# A nanobody against a hydrogenase maturation protease

A surface that mixes charged and hydrophobic groups sets a binder a difficult problem: it must cover the hydrophobic ones without stripping the charges of water and leaving them unpaired. The site on this hydrogenase maturation protease from an Acidobacteriota bacterium is such a surface, with a glutamate beside a tryptophan and helices bearing both kinds of side chain.

Target sequence: MNKSGLTQHDGKALLIGIGNEWRGDDGVGILAARMIREAMIESLTVIEQSGDGAQLMEAWQGAGKVIIIDAMQSGAAPGAFRLMNAGQSPLPANILKGSSHTFGLVEAIELSRALGTLPRELFVYGIEGKQFEIGSALSAEAVKAAETLVAEFQKNV

Starting nanobody: QVQLVESGGGLVQAGGSLRLSCAVSGRTSDIFALGWFRQAPGKEREFVAGIRWSTTVFYVADSAKGRFTISRDNAKNSVYLQMDSLKPEDTALYYCAANVWVPRVRSSPKRTEIYWGQGTQVTVSS

The two are predicted to dock like this:
């Protein structure tokens, strides 16, 4: 068992890759989820979501530990990782600007917190994006960051 | 090495229907996502509908919800866009596109690339 917060000792965490694979680096969460699923890590249940808040709340209903992978636009270097513990404090507003959803991840977390339905543990891995134009490919930096994250999950199981 | 060939465009009256096809060939196992975009003269290219290749997940842009349906035929390696209740504002050049994961040459970094078809014209008359 590792103690990094990537996996839990007892049972499966729900991993959700969020994004839009047609808006450049906003697809990085989807790519990472695909890579993690292909790695066949038994401690994880892996799903992919667009980032719609209602669908996210439905997906994580009753889950004990949730891990989100999503793109960031925070001013950090492209490809940088940031682990955020949304179970303990609110995420900064607009940090996930690659999403086009009016009711998205941040709003879903805060609504779930207010309703008392937020998963006990909810972690967000943000990957800093470089490009977000519709019809662009993922940047090399984002792809490399996704590969690095997958390797960390493989080492910790 | 993914090739995309669109067909099924044409002239149709408002309220009518068309079915676009995208025949996919080459290294289809590397496809991350496949979708339809359109571009009207003087406008930016816009997303219409897409399907995630490794799952049954699909989504349609708000402007096309309830009217357009995307589907896949694995036997023919084809993706279809069924367009019903067509409006003049749907007039555009429609492109099939693939976002391809290229885990490529031994030492080079993995990346994605987008492959585009040549497009098929849809014209909706009033």
């Amino acid at each position: 068992m590792n103690k990094s917060g990537l996996t839990q000792h007892d049972g499966k965490a729900l991993l959700i890759g969020i994004g839009n694979e047609w808006r450049g680096d906003d697809g990085v969460g989807i790519l990472a989820a695909r890579m993690i699923r292909e790695a066949m890590i038994e401690s994880l249940t892996v799903i992919e979501q667009s980032g719609d808040g209602a669908q996210l709340m439905e997906a994580w209903q009753g889950a004990g530990k949730v891990i989100i992978i999503d793109a960031m636009q925070s001013g950090a270097a492209p490809g940088a990782f940031r682990l955020m513990n949304a179970g303990q404090s609110p995420l900064p507003a607009n940090i996930l600007k690659g999403s086009s959803h009016t009711f998205g991840l941040v709003e879903a977390i805060e609504l779930s917190r207010a309703l008392g339905t937020l998963p006990r543990e909810l972690f967000v891995y943000g990957i800093e994006g470089k490009q977000f134009e519709i019809g662009s490919a993922l940047s090399a930096e984002a792809v490399k960051a996704a590969e690095t994250l997958v390797a960390e999950f493989q080492k910790n199981v | 090495q993914v090739q995309l060939v669109e067909s099924g465009g044409g002239l149709v009256q408002a309220g009518g229907s068309l079915r676009l096809s995208c025949a996919v060939s080459g290294r289809t196992s590397d496809i991350f996502a496949l979708g339809w975009f359109r571009q009207a003269p003087g406008k930016e290219r816009e997303f219409v509908a897409g399907i995630r290749w490794s799952t049954t997940v699909f989504y349609v842009a708000d402007s096309a919800k309830g009217r357009f349906t995307i589907s896949r035929d694995n036997a023919k390696n084809s993706v279809y866009l069924q367009m019903d209740s067509l409006k003049p504002e749907d007039t555009a050049l429609y492109y099939c596109a693939a976002n391809v994961w290229v885990p490529r040459v031994r030492s080079s970094p993995k990346r994605t690339e987008i492959y585009w078809g040549q497009g098929t014209q849809v014209t909706v008359s009033s």

Numbering is sequential along each chain, with no antibody scheme, and CDR1 to CDR3 are the nanobody's binding loops. All structures and outcomes here are computed, and none comes from an assay. Each variant is made from, and compared with, the best design so far, called the incumbent. Replacements are always in the binder.

## Around the target's Glu21 and Trp22

The first replacement is asparagine 99 to histidine, in CDR3. Asn99 hydrogen-bonds to the backbone of target Glu21 and rests against Trp22. The prediction is a large gain in affinity. His99 keeps both interactions and also reaches target Leu138, probably because its ring offers more surface while still able to hydrogen-bond. This variant becomes the incumbent.

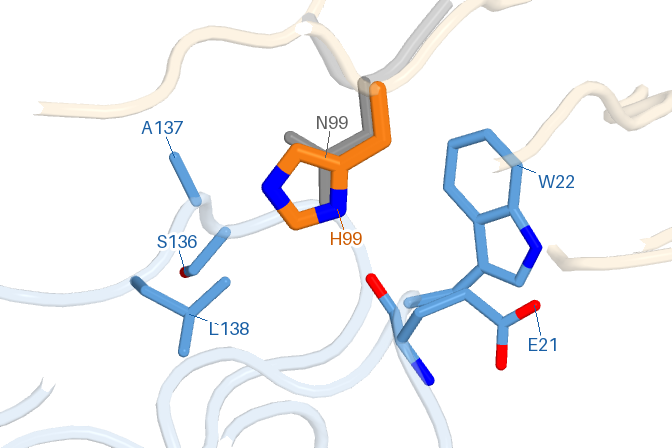
Asparagine 99 to histidine near target Glu21, Trp22 and Leu138, with the old side chain gray, the new one orange and target residues blue. Here and below, any dashes link polar atoms that lie close in one sampled model; the description keeps to bonds found in a majority of the models.

Also in CDR3, Ile114 lies against target Trp22 and Gly135 to Ala137. The isoleucine 114 to phenylalanine variant is predicted to bind about as well. The ring gives up Ala137, and binder Ala97 and His99 lose touch with Trp22, although Trp101 gains target Arg34. Extra bulk seems only to redistribute contacts, and Ile114 stays.

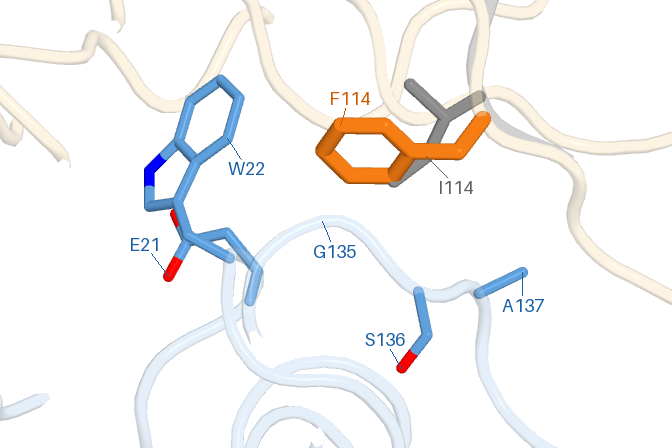
Isoleucine 114 to phenylalanine, with target Trp22 and Gly135 to Ala137.

Alanine 33 to threonine alters a CDR1 residue that sits against target Glu21 and Trp22. This form is modelled to grip just as tightly. Thr33 adds a hydrogen bond to Glu21, but binder Arg52 stops packing against that glutamate, and the effects may cancel. The incumbent stands.

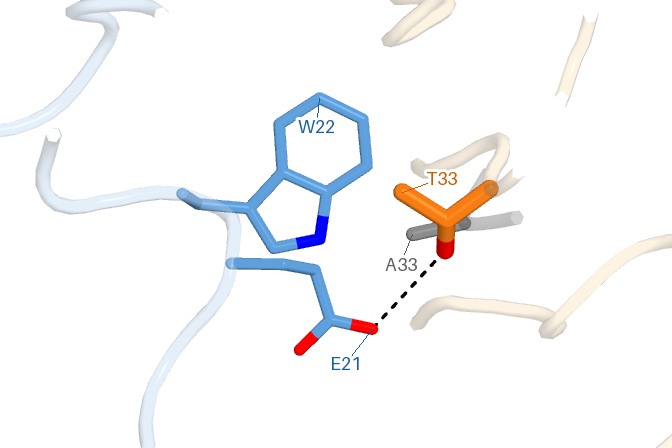
Alanine 33 to threonine beside target Glu21 and Trp22.

## The CDR1 and CDR2 face

The next variant combines phenylalanine 32 to aspartate with leucine 34 to glutamate. Phe32 contacts target Glu21, Leu31 and Arg34, whereas Leu34 only grazes Trp22. The binder is expected to bind far more loosely. Asp32 forms a salt bridge with Arg34, but binder Ala33, Arg52 and His99 all lose interactions with Glu21. An ion pair may be poor compensation for the ring, and added acids may repel Glu21. Neither replacement is kept.

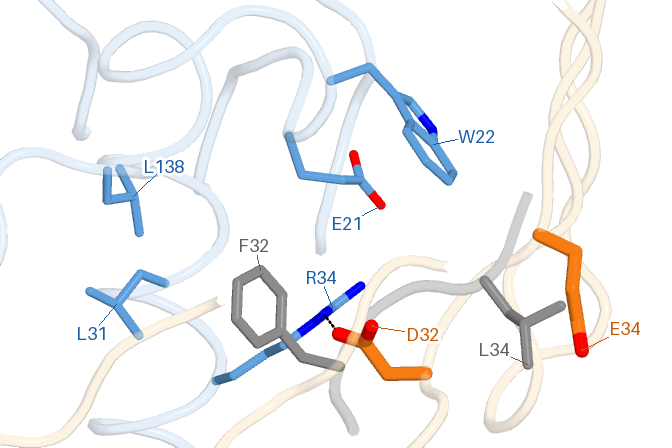
Phenylalanine 32 to aspartate and leucine 34 to glutamate, with target Glu21, Trp22, Leu31 and Arg34.

Phenylalanine 32 to tyrosine adds just a hydroxyl to that same ring. The computed result is a large loss in affinity. Tyr32 retains only target Arg34, losing Glu21 and Leu31. The site apparently has no comfortable place for a polar tip, so Phe32 remains.

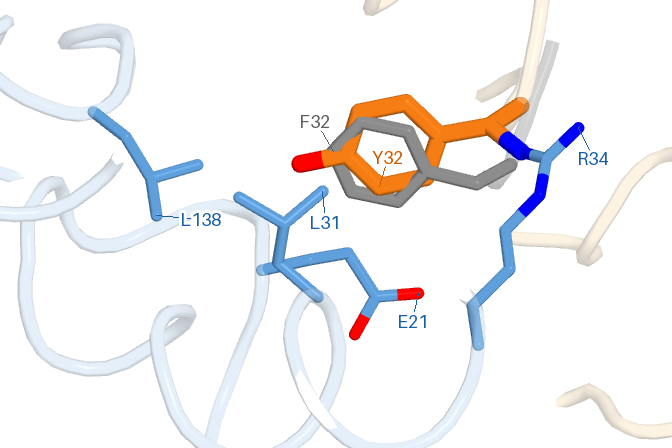
Phenylalanine 32 to tyrosine among target Glu21, Leu31 and Arg34.

Leucine 34 to valine and glycine 50 to proline together alter the marginal Trp22 contact and a CDR2 residue with no lasting partner. The variant is predicted to bind worse and is dropped. Both new residues merely brush target Trp22. Binder Pro109 gains Ala140, but Phe32 and Tyr59 lose their hold on Glu21. Proline may strain the backbone, although the two replacements cannot be separated.

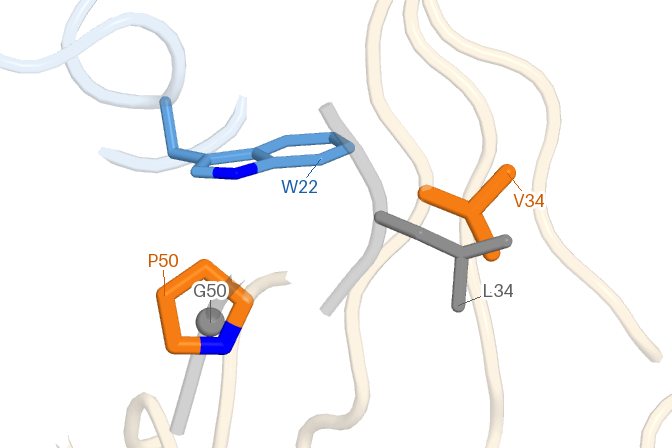
Leucine 34 to valine and glycine 50 to proline near target Trp22.

Arginine 52 to tyrosine is paired with isoleucine 114 to phenylalanine. Arg52, in CDR2, touches target Ile30 and forms salt bridges with Glu21 and Glu48, while Ile114 adjoins Trp22. This form is predicted to grip far less tightly, and no reliable complex emerges. Since Phe114 alone makes little difference, the likely cause is losing arginine from between the acids. The incumbent is retained.

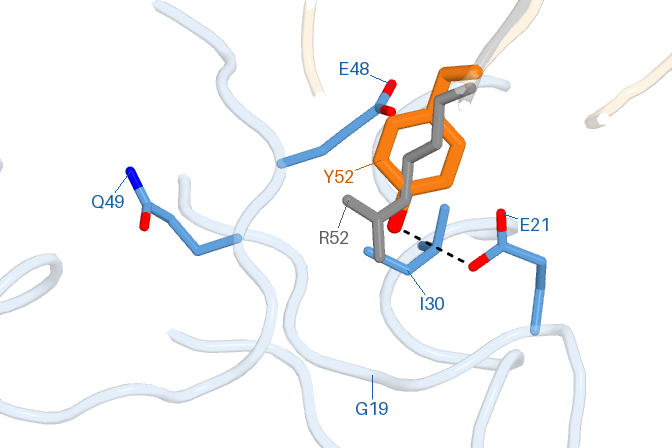
Arginine 52 to tyrosine, with target Glu21, Ile30 and Glu48.

## The helix bearing Glu147

Arginine 104 to glycine accompanies lysine 110 to tyrosine, both in CDR3. Arg104 forms a salt bridge with target Glu147, and Lys110 lightly touches Val143 and Glu147. After these replacements, the binder is expected to bind tighter. Gly104 has no stable contact, but Tyr110 lies along Val143, Lys144 and Glu147. A ring covering their hydrocarbon portions may be worth more than an exposed salt bridge, though glycine could also help the loop settle. Both enter the incumbent.

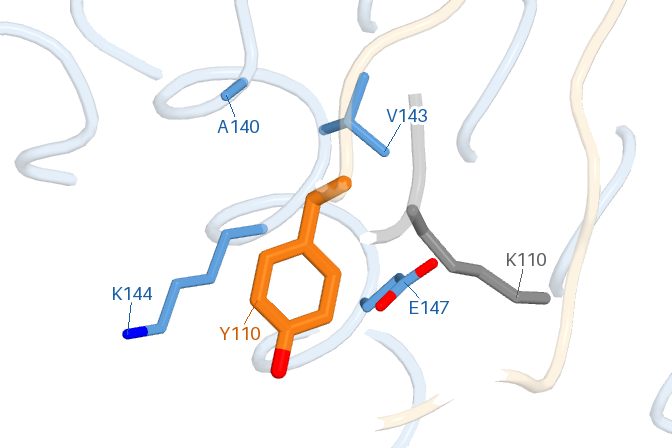
Lysine 110 to tyrosine beside target Ala140, Val143, Lys144 and Glu147.

## From Glu21 to Glu48

Phenylalanine 32 to alanine comes with threonine 55 to serine. Phe32 now contacts target Glu21, Ile30, Leu31 and Arg34, and Thr55, in CDR2, skims Arg37 and Glu48. The prediction is a large loss in affinity, with no dependable binding position. Removing the ring plausibly leaves a hydrophobic gap. The pair is rejected.

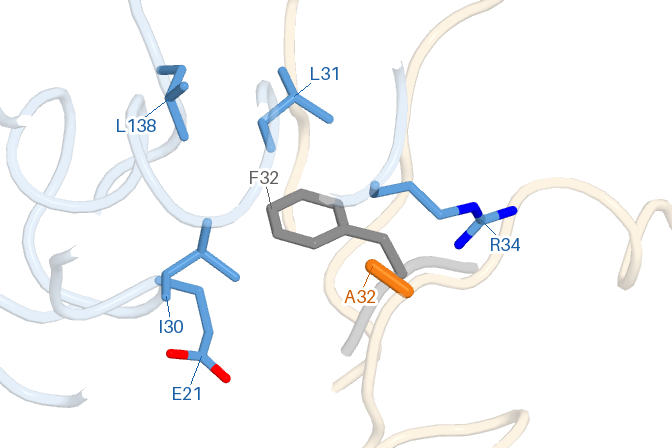
Phenylalanine 32 to alanine, laid onto the earlier design's pose, with target Glu21, Ile30, Leu31 and Arg34.

Threonine 55 to serine alone isolates the contact near target Arg37 and Glu48. This variant is modelled to bind worse and is set aside. Ser55 grazes only Glu48, and binder Thr112 loses its packing against Leu138, changes too small to explain the result clearly. The milder loss does suggest that Ala32 contributes substantially to the preceding one.

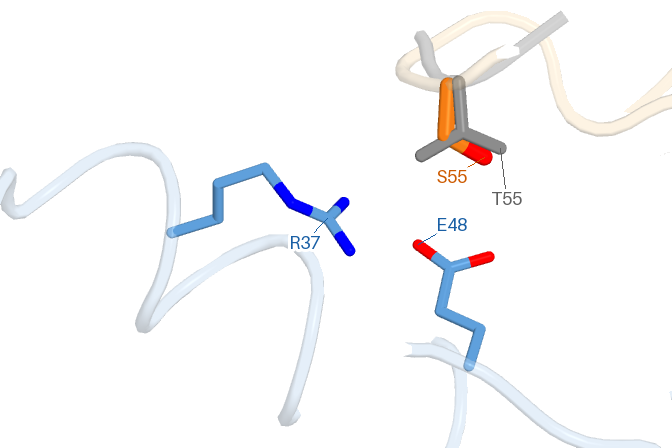
Threonine 55 to serine near target Arg37 and Glu48.

Leucine 34 to glutamate is next joined by tyrosine 59 to aspartate. Leu34 is at the fringe of target Trp22, and Tyr59, in CDR2, hydrogen-bonds to Glu21 and Trp22. This form is predicted to grip just as tightly, leaving the incumbent in place. Glu34 remains marginal and Asp59 has no persistent partner, so Tyr59's bonds seem dispensable. Tolerance of Glu34 here also points to Asp32 as the earlier liability.

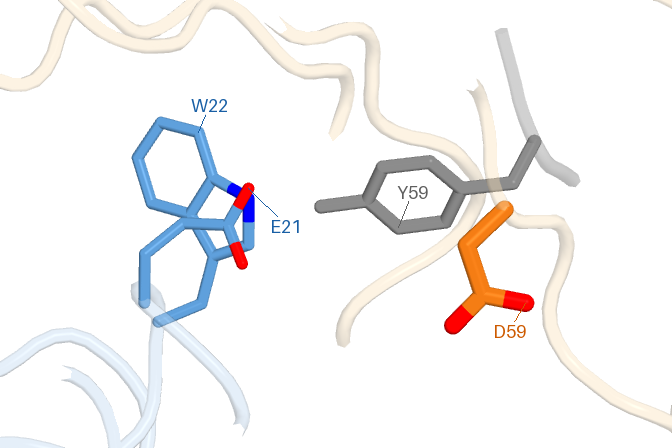
Tyrosine 59 to aspartate, with target Glu21 and Trp22.

Phenylalanine 32 to asparagine and arginine 52 to serine change two residues that both touch target Glu21 and Ile30, with Arg52 supplying a salt bridge to Glu21. The binder is expected to bind far more loosely, and its placement becomes uncertain. Short polar side chains presumably replace neither the ring nor the charge, though their separate costs are unknown. Neither is adopted.

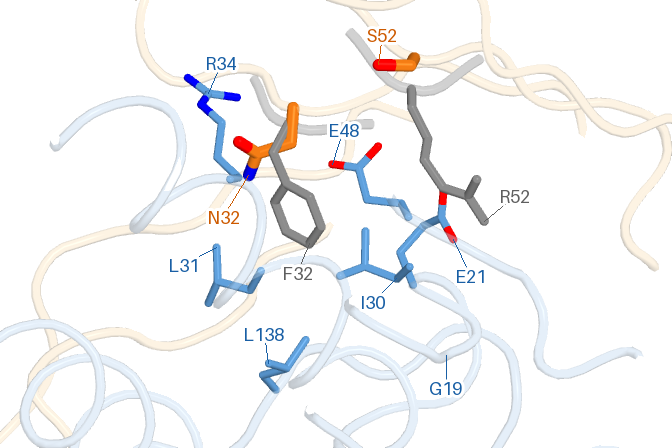
Phenylalanine 32 to asparagine and arginine 52 to serine, laid onto the earlier design's pose, with target Glu21, Ile30, Leu31 and Glu48.

## Trp22, Leu138 and their surroundings

Histidine 99 to leucine is combined with arginine 111 to tryptophan. His99 bonds to the backbone of target Glu21 and touches Trp22, while Arg111 rests on Ala140. The computed outcome is a large loss in affinity, without a trustworthy structure. Leucine lacks the side-chain hydrogen bonding of asparagine and histidine, and tryptophan may crowd the helix. Either could be responsible, and both are discarded.

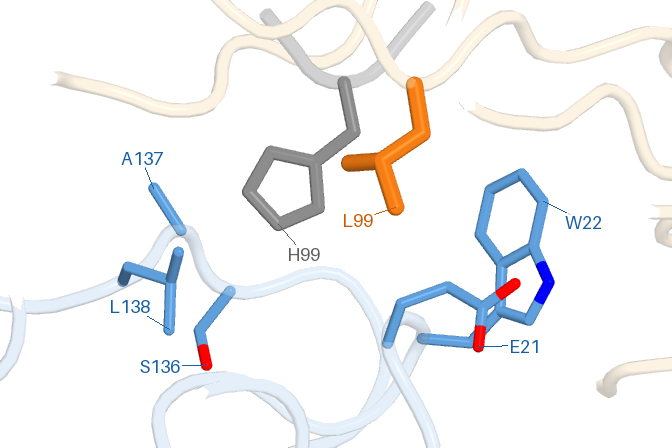
Histidine 99 to leucine, with target Glu21, Trp22 and Leu138.

Serine 54 to asparagine and threonine 112 to leucine follow. Ser54, in CDR2, meets target Arg34, and Thr112, in CDR3, both touches Leu138 and hydrogen-bonds to its backbone. The variant is predicted to bind far worse, again with no convincing complex. Losing the threonine hydroxyl is a plausible cause, but Asn54 may contribute. The incumbent is unchanged.

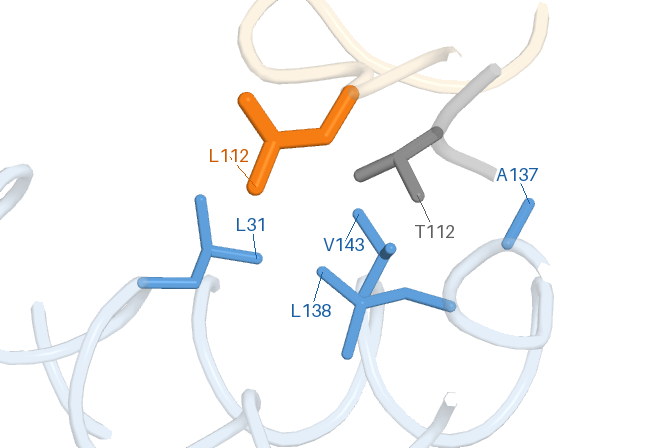
Threonine 112 to leucine beside target Ala137, Leu138 and Val143.

Alanine 33 to serine is paired with leucine 34 to tyrosine. Ala33 lies against target Glu21 and Trp22, and Leu34 scarcely reaches Trp22. This form is modelled to grip more tightly and becomes the incumbent. Ser33 hydrogen-bonds to both target residues, while binder His99 gains packing with Glu21 and Trp101 with Glu38. Serine may fit where threonine's extra methyl offsets the benefit of a hydroxyl. Tyr34 stays peripheral, but could help by shaping the loop.

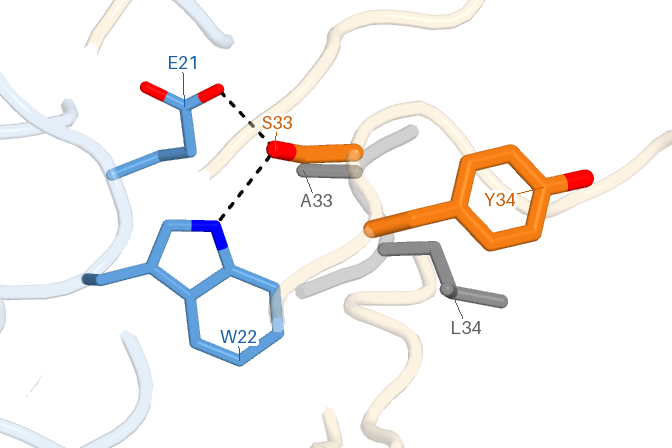
Alanine 33 to serine and leucine 34 to tyrosine, with target Glu21 and Trp22.

Serine 54 to glycine comes with isoleucine 114 to serine. Ser54 now just brushes target Arg37, and Ile114 covers Trp22, Ser136 and Ala137. The binder is expected to bind far more loosely, so the incumbent stays. Gly54 makes no regular contact, Ser114 hardly reaches Trp22, and the nanobody shifts, breaking the backbone hydrogen bonds from its Ser29 and Ile31 to target Arg34. Since isoleucine and phenylalanine both serve at 114, lost hydrophobic bulk is a likely cause, though added flexibility at 54 may matter.

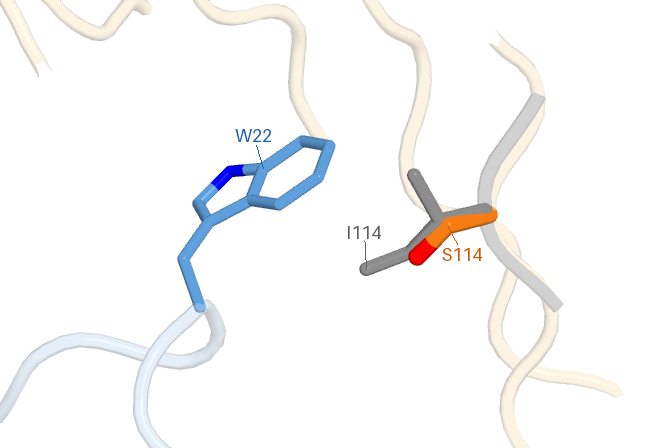
Isoleucine 114 to serine near target Trp22, with the old binder laid onto the new pose.

## What the target asks of a binder

The best design carries Ser33, Tyr34, His99, Gly104 and Tyr110. It is predicted to bind far better than the starting nanobody, with a confidently modelled interface.

Final sequence: QVQLVESGGGLVQAGGSLRLSCAVSGRTSDIFSYGWFRQAPGKEREFVAGIRWSTTVFYVADSAKGRFTISRDNAKNSVYLQMDSLKPEDTALYYCAAHVWVPGVRSSPYRTEIYWGQGTQVTVSS

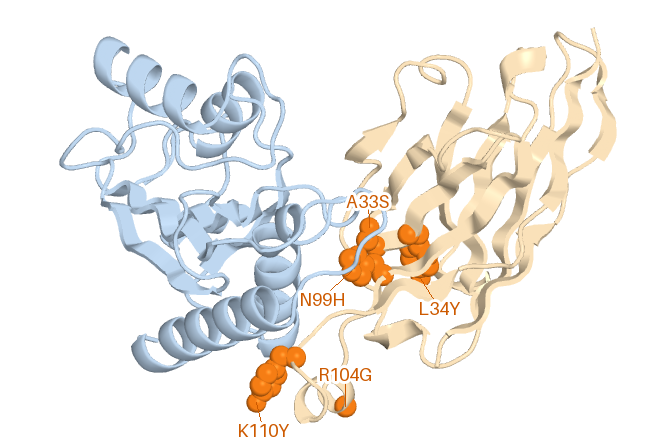
The final complex, with the target pale blue, the binder pale orange and side chains that differ from the start as orange spheres.

The predictions favor surrounding target Trp22 with hydrophobic side chains, here binder Phe37, Phe47, Phe58, Ala97 and Ile114. Target Glu21 calls for suitable polar partners: histidine at 99 for its backbone, arginine at 52 for its charge, and probably a small hydroxyl at 33. The helix bearing Leu31 and Arg34 is best met by phenylalanine at 32, supported by Trp101. Toward Leu138 and the following helix, the favored design keeps threonine at 112 and places tyrosine at 110, alongside glycine at 104.

The same predictions argue against polar or small residues at 32, even tyrosine, and against serine at 55. Less certainly, because the evidence comes from paired replacements, they discourage removing the charge at 52, the hydrogen bonding at 99 or 112, or the bulk at 114, and introducing proline at 50. Positions 34 and 59 appear more tolerant. An added hydrogen bond or salt bridge is not enough in itself: the favored designs preserve the close fit around Glu21 and Trp22.